The target is the sulfur relay protein DsrH from Colwellia.

Target sequence: MSMLHLVRTSAFQTSDFEQCLDVIQVNDTIVLLDDGCYNLSHDLWQQALSKIALPALYIVEAHAQARAITIDKEKINTLSLDALMTLICATEKSVTWQ

Starting minibinder sequence: NLLNAELEKLEEEIREAAAEIAKEFKKLVKEGMKEIKEGSEEDREAFYEIALDIYSQISDDVSDFKKLKKKLQ

Backbone model:
């Protein structure tokens, strides 16, 4: 069974994302939101790319834009708030890292 | 060992309780999405941000327990 990981904090300030990466499995999904959007530019993002297929890696576009974060489509996919809530409602298992 | 077995059991119980609350919350979110569909973009975005914050609180205890369990192992 796959898990949806909502990452809301930055690895520049907390260990939340590092701990998320320690427990994620190959079929899991990662969504970066809020301050978690800063993880896209963190060295740990390479670990996410090595563990999780690109189609399962997301960043909430509105939250990244509010933070002036440039989204590299080769490293992550964008997600609207509407699509995120739809995904959450369709997912049986999720964990929030904050 | 016995400690690790008890921690796994407690994590599962926390996860199951959170899943039940999340299930009911998702029903409320689905109903709200139907009602806000005709609203302004500002109203829809506010609804989604509030729902997201509530959902995050429902599953926050699971991540806190995973962090504690890792420290104890």
């Amino acid at each position: 069974m796959s898990m949806l990981h909502l990452v809301r904090t930055s690895a520049f300030q907390t260990s939340d994302f590092e701990q998320c990466l320690d427990v994620i499995q190959v079929n899991d999904t990662i969504v970066l939101l809020d301050d978690g959007c800063y993880n896209l530019s963190h060295d740990l993002w390479q670990q996410a790319l090595s563990k999780i297929a690109l189609p399962a890696l997301y960043i909430v576009e509105a939250h990244a834009q509010a933070r002036a974060i440039t989204i590299d489509k080769e490293k992550i996919n964008t997600l609207s708030l509407d699509a995120l809530m739809t995904l959450i409602c369709a997912t049986e298992k999720s964990v929030t890292w904050q | 060992n016995l400690l690790n077995a008890e921690l796994e059991k407690l994590e599962e119980e926390i996860r199951e309780a959170a899943a039940e609350i999340a299930k009911e919350f998702k029903k409320l979110v689905k109903e709200g999405m139907k009602e806000i569909k005709e609203g302004s973009e500002e109203d829809r975005e506010a609804f989604y941000e509030i729902a997201l914050d509530i959902y995050s609180q429902i599953s926050d205890d699971v991540s806190d327990f995973k962090k504690l369990k890792k420290k104890l192992q």

All structures and binding effects described here are computed rather than measured.

## Candidate 1: positions 29 and 48

The binder changes V to E at position 29 and Y to W at position 48. V29 rests on the target's C89, while Y48 lies against its L81, D82 and M85, hydrogen bonding to D82. The pair is predicted to be strongly deleterious. No reliable bound structure emerges, so a misplaced charge or an oversized ring is only a possible cause.

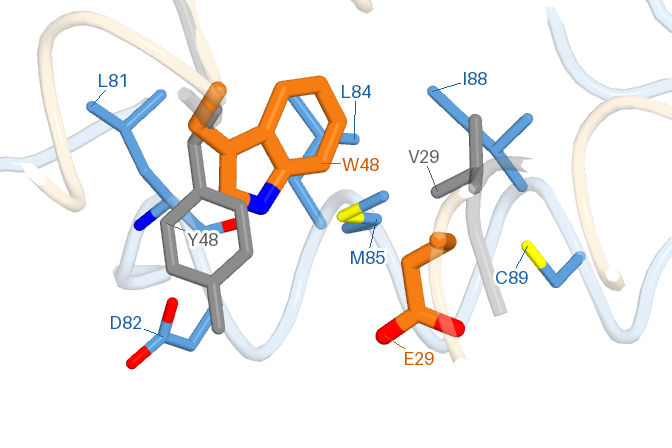
Replacements V to E at 29 and Y to W at 48, with old side chains in gray, new ones in orange, and target residues including D82, M85 and C89 in blue. Only one of the repeated predictions is pictured each time, with dashes for its possible hydrogen bonds; a bond that most other predictions lack is treated as absent in the text.

## Candidate 2: positions 56 and 67

The replacements are S to D at position 56 and K to N at position 67. S56 hydrogen bonds to target R8, and K67 forms a salt bridge with target D16. Together they are expected to hurt. The binder cannot be placed with confidence, leaving the cause open.

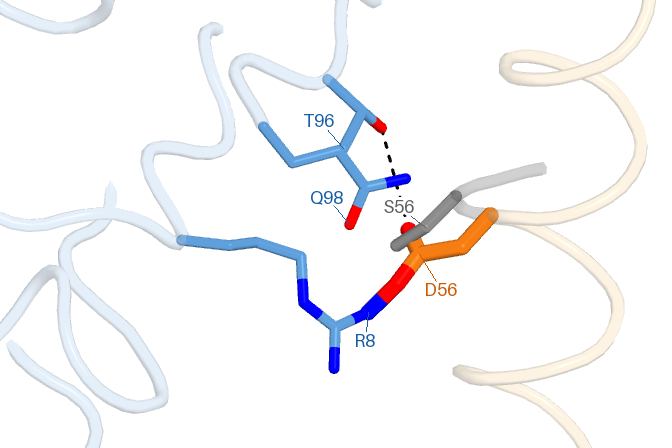
S to D at 56, near target R8, T96 and Q98.

## Candidate 3: position 33

M to S at position 33 shortens a side chain that only grazes target D82 and T86. The change is predicted to be neutral. Serine makes no lasting target contact, suggesting that the methionine contributes little.

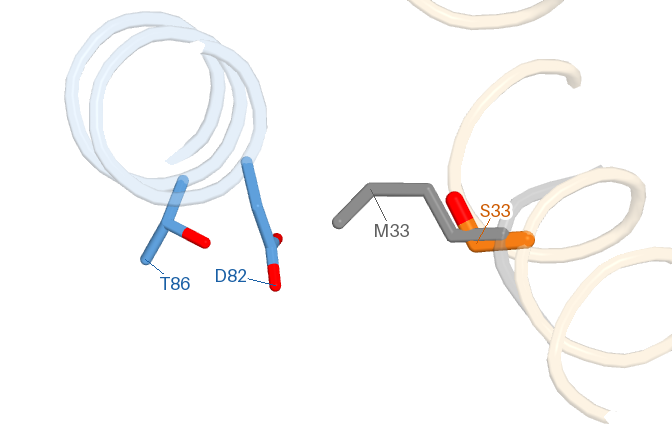
M to S at 33, beside target D82 and T86.

## Candidate 4: position 56

S to T at position 56 adds a methyl group beside target R8 and T96. Affinity is expected to stay about the same. Threonine keeps the hydrogen bond to R8, so either small hydroxyl side chain seems to serve.

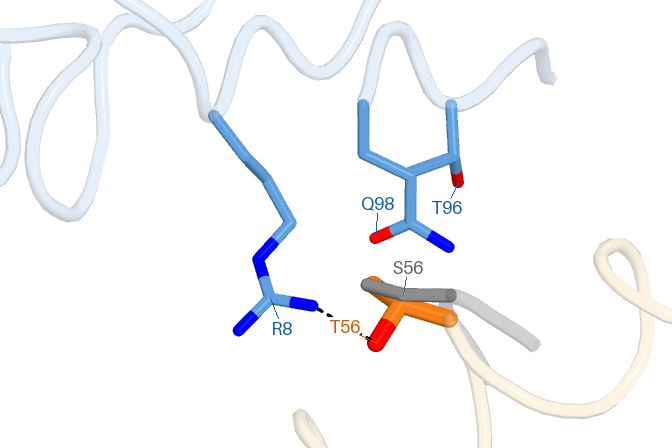
S to T at 56, with target R8, T96 and Q98.

## Candidate 5: positions 55 and 63

This candidate combines Y to M at position 55 with S to I at position 63. Y55 touches target L6, I88 and S94, while S63 meets target W97 and hydrogen bonds to the T96 backbone. The predicted effect is neutral. Both new residues merely brush the target, but added hydrogen bonds to its R8 and Q98 elsewhere may compensate.

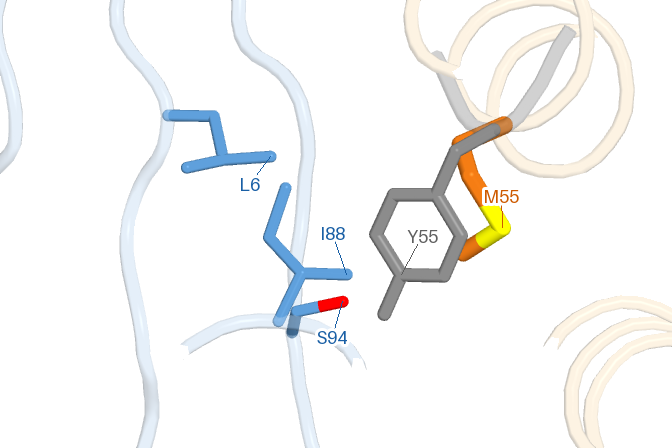
Y to M at 55, near target L6, I88 and S94.

## Candidate 6: positions 56 and 70

S to D at position 56 returns, alongside K to H at position 70. S56 bonds to target R8, and K70 pairs with target D22. The result is a predicted loss, with no trustworthy pose. Both candidates carrying this aspartate fare poorly, which casts suspicion on it despite the nearby arginine, though neither isolates it.

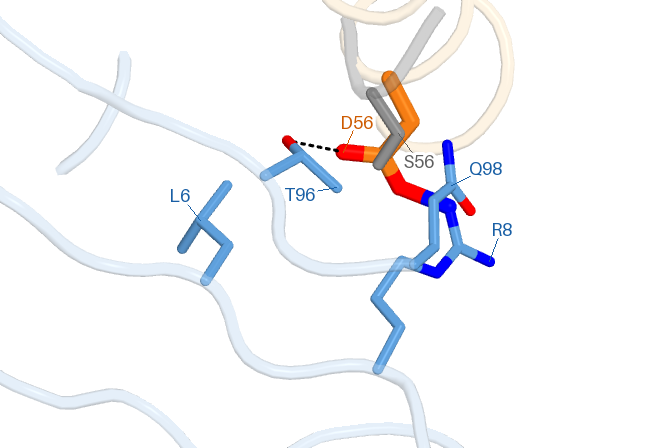
S to D at 56, among target L6, R8, T96 and Q98.

## Candidate 7: position 52

L to M at position 52 alters a residue nestled against target L33 and L84. This alone is expected to reduce affinity sharply. The bound arrangement is uncertain, but branched leucine may fit this hydrophobic patch better than flexible methionine.

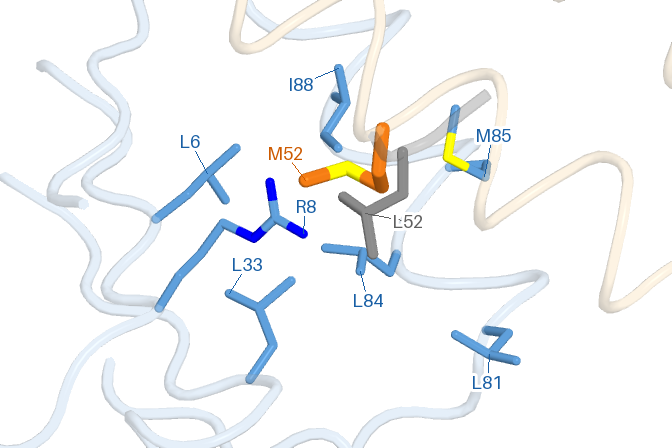
L to M at 52, with target residues including L33 and L84.

## Candidate 8: position 60

Still on the starting design, D to K at position 60 reverses a charge next to target Q98. It is predicted to be beneficial, making this the best design so far. Lysine touches the same residue, so the contacts do not explain the gain.

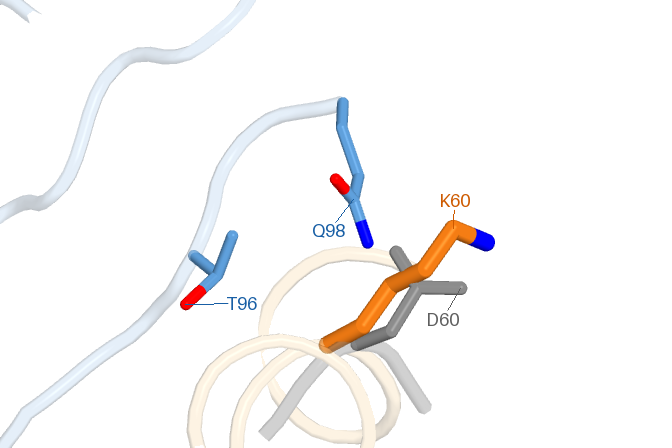
D to K at 60, beside target T96 and Q98.

## Candidate 9: positions 53 and 63

D to P at position 53 accompanies S to N at position 63. D53 forms a salt bridge with target R8, and S63 bonds to the target's T96 backbone. A large predicted loss follows, without a dependable structure. Proline cannot keep the salt bridge and may distort the helix, although asparagine could also contribute.

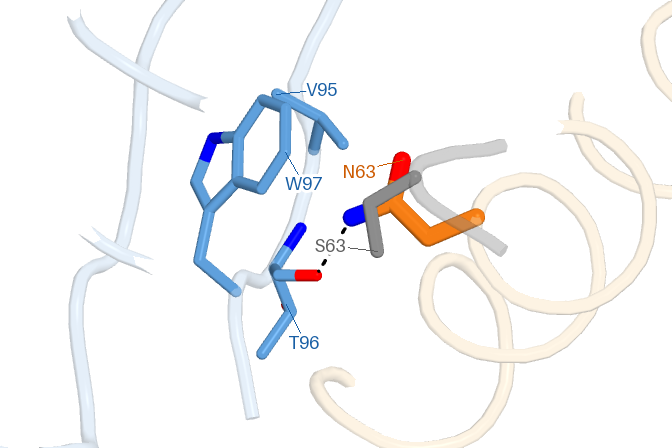
S to N at 63, near target V95, T96 and W97.

## Candidate 10: positions 51 and 63

Next come A to I at position 51 and S to Y at position 63. A51 skims target M85, while S63 meets target T96 and W97. The combination is expected to hurt. Isoleucine settles on M85 and tyrosine bonds to target Q19, but the bond to T96 disappears, as does the bridge from binder K67 to target D16. The bulky ring may displace that lysine.

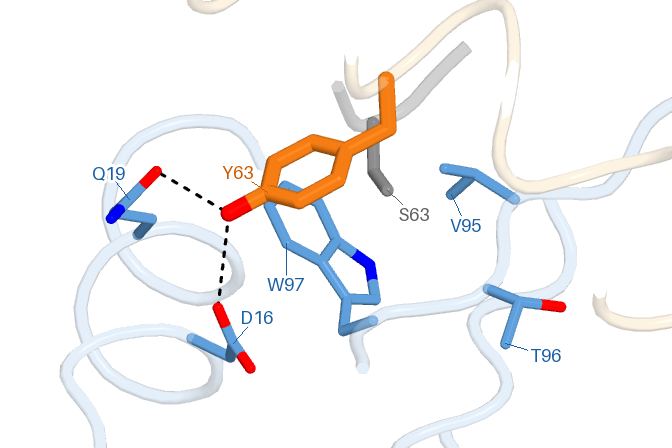
S to Y at 63, with target residues including D16, Q19 and W97.

## Candidate 11: positions 15 and 59

The binder changes R to I at position 15 and S to T at position 59. R15 sits near the similarly charged target K93, while S59 touches target V95 and hydrogen bonds to T96. The pair is expected to enhance affinity greatly, and both replacements are kept.

I15 lies against target M3 and K93, and binder E16 gains a salt bridge to K93. T59 retains serine's contacts and adds target S94. Relief of repulsion and closer packing may both contribute.

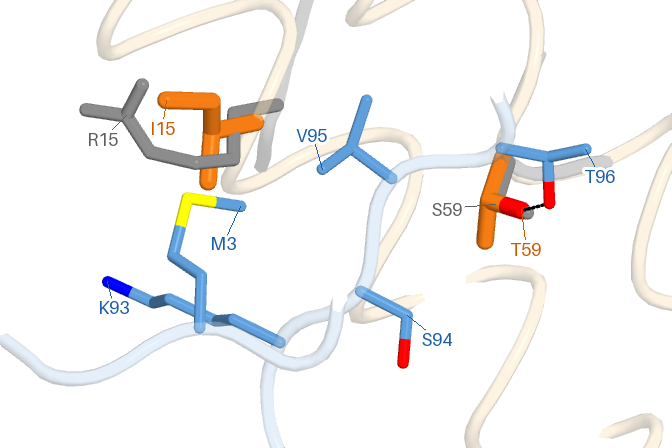
R to I at 15 and S to T at 59, with target M3 and K93 through T96.

## Candidate 12: positions 55 and 70

Y to Q at position 55 is paired with K to Q at position 70. Y55 contacts target L6, I88 and S94, and K70 bridges to target D22. This is predicted to be deleterious. Q55 loses L6, while Q70 trades the salt bridge for contact with target V23. Either loss could matter.

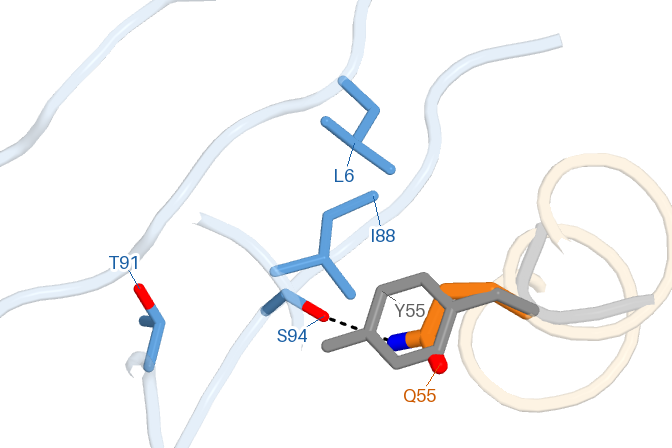
Y to Q at 55, near target L6, I88, T91 and S94.

## Candidate 13: positions 59 and 62

Here the replacements are T to W at position 59 and V to W at position 62. Both old residues touch target V95, and T59 also bonds to T96. The predicted loss is large. Both tryptophans reach V95, but position 59 loses its hydrogen bonds and binder E16 its salt bridge, suggesting that the rings crowd the target's strand.

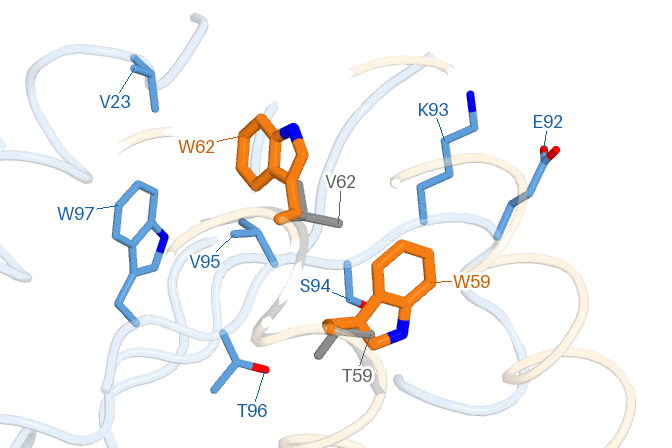
T to W at 59 and V to W at 62, along target E92 through W97.

## Candidate 14: positions 15 and 66

I to V at position 15 comes with K to R at position 66. I15 contacts target M3 and K93, and K66 leans on target W97. These conservative replacements are expected to hurt badly. Those contacts persist and arginine adds target V23, while binder K67 loses W97. Such small shifts do not account for the size of the effect.

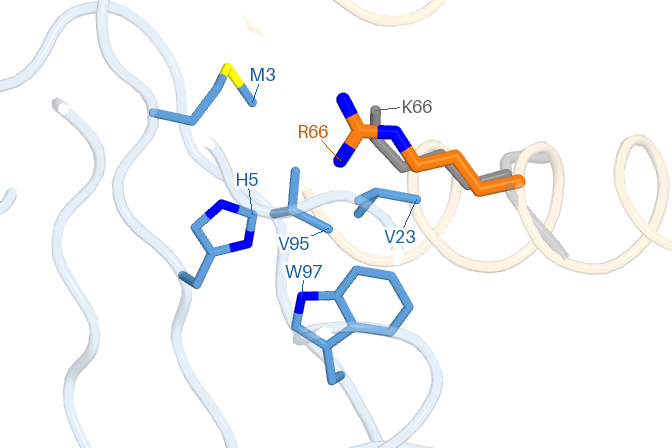
K to R at 66, with target residues including V23 and W97.

## Candidate 15: positions 61 and 66

This candidate makes D to P at position 61 and K to L at position 66. D61 has no stable target contact, while K66 rests against target W97. The outcome is a predicted gain, and both replacements join the best design so far. P61 still makes no steady contact, and L66 stays on W97. Leucine may suit that aromatic surface better, but its effect cannot be separated from proline's.

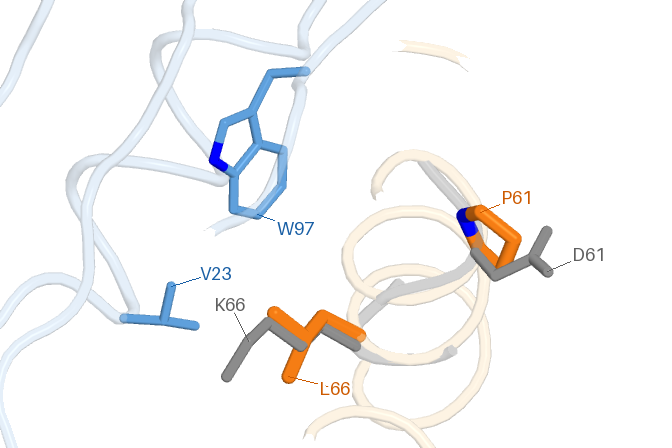
D to P at 61 and K to L at 66, with target V23 and W97.

## Candidate 16: positions 51 and 57

A to E at position 51 and Q to H at position 57 alter residues that lightly touch target M85 and Q98, respectively. Little change in affinity is predicted, and neither is kept. The new contacts are equally faint, which probably explains the tolerance.

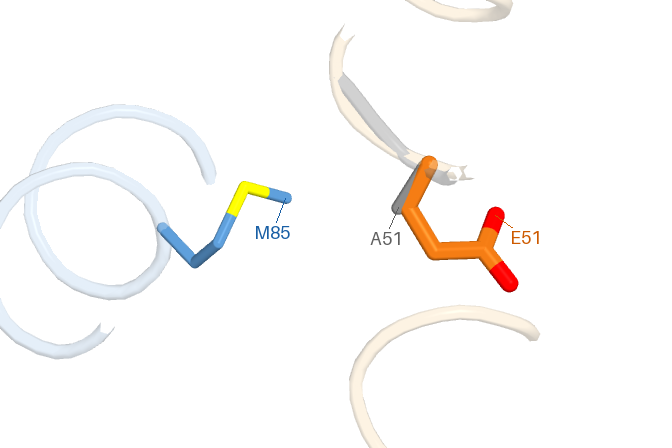
A to E at 51, beside target M85.

## Candidate 17: positions 16 and 26

The replacements are E to R at position 16 and K to H at position 26. E16 pairs with target K93 but sits near target E92, and K26 bonds to the target backbone at I88 and T91. The pair is predicted to be neutral and is not carried forward. R16 gives up both an attraction and a repulsion, which may cancel, while H26 bonds to the backbone at I88 and C89.

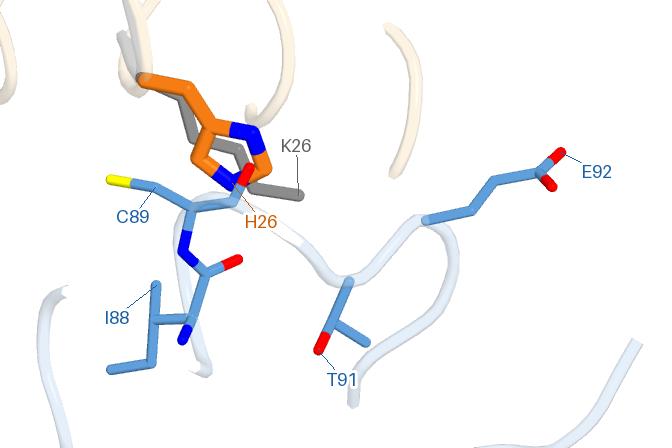
K to H at 26, near target I88, C89, T91 and E92.

## Candidate 18: positions 55 and 60

Y to H at position 55 joins K to D at position 60. Y55 contacts target L6, I88 and S94, and K60 touches target Q98. The combination is expected neither to help nor to hurt, so the best design so far stands. H55 keeps only I88, and D60 still meets Q98. The contacts do not explain why undoing an earlier predicted gain has no clear cost here.

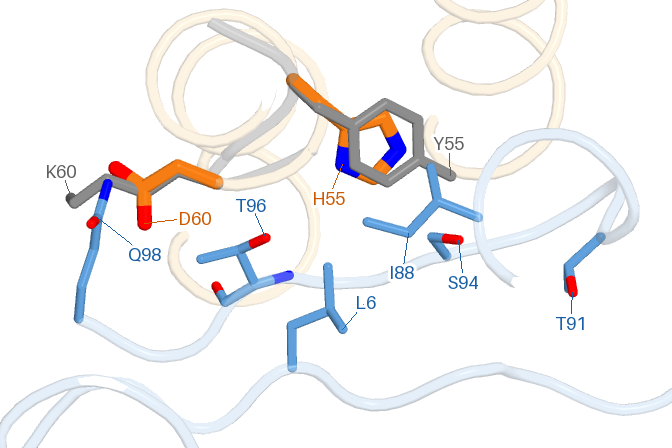
Y to H at 55 and K to D at 60, with target residues including I88, S94 and Q98.

## What DsrH wants from a binder

Candidate 15 is the best overall, with a large predicted gain over the start and a confidently modelled interface. It carries I15, T59, K60, P61 and L66.

Final sequence: NLLNAELEKLEEEIIEAAAEIAKEFKKLVKEGMKEIKEGSEEDREAFYEIALDIYSQITKPVSDFLKLKKKLQ

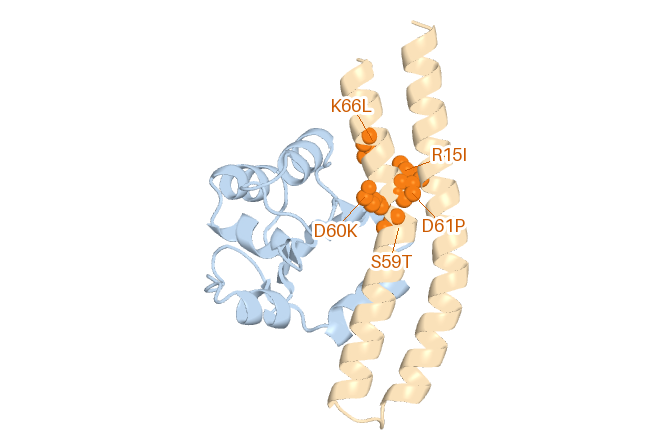
The final complex, with the target in pale blue, the binder in pale orange and side chains that differ from the start as orange spheres.

The predictions favor an interface carried mainly by the binder's second helix. They prefer leucine at 52 against target L33 and L84, and small hydroxyl side chains at 56 and 59, near target R8 and T96. Isoleucine at 15 beside target M3 and K93, and leucine at 66 on target W97, also appear favorable, though like T59 they arrive in pairs. Lysine at 60 is expected to help, at least in some settings, while positions 33 and 57 look tolerant.

The predictions also lean toward keeping binder V29 and Y48, and the salt bridges from binder D53, K67 and K70 to target R8, D16 and D22. They argue most directly against methionine at 52. Paired replacements further suggest avoiding aspartate at 56, proline at 53, bulky aromatics at 59, 62 and 63, and valine at 15 combined with arginine at 66.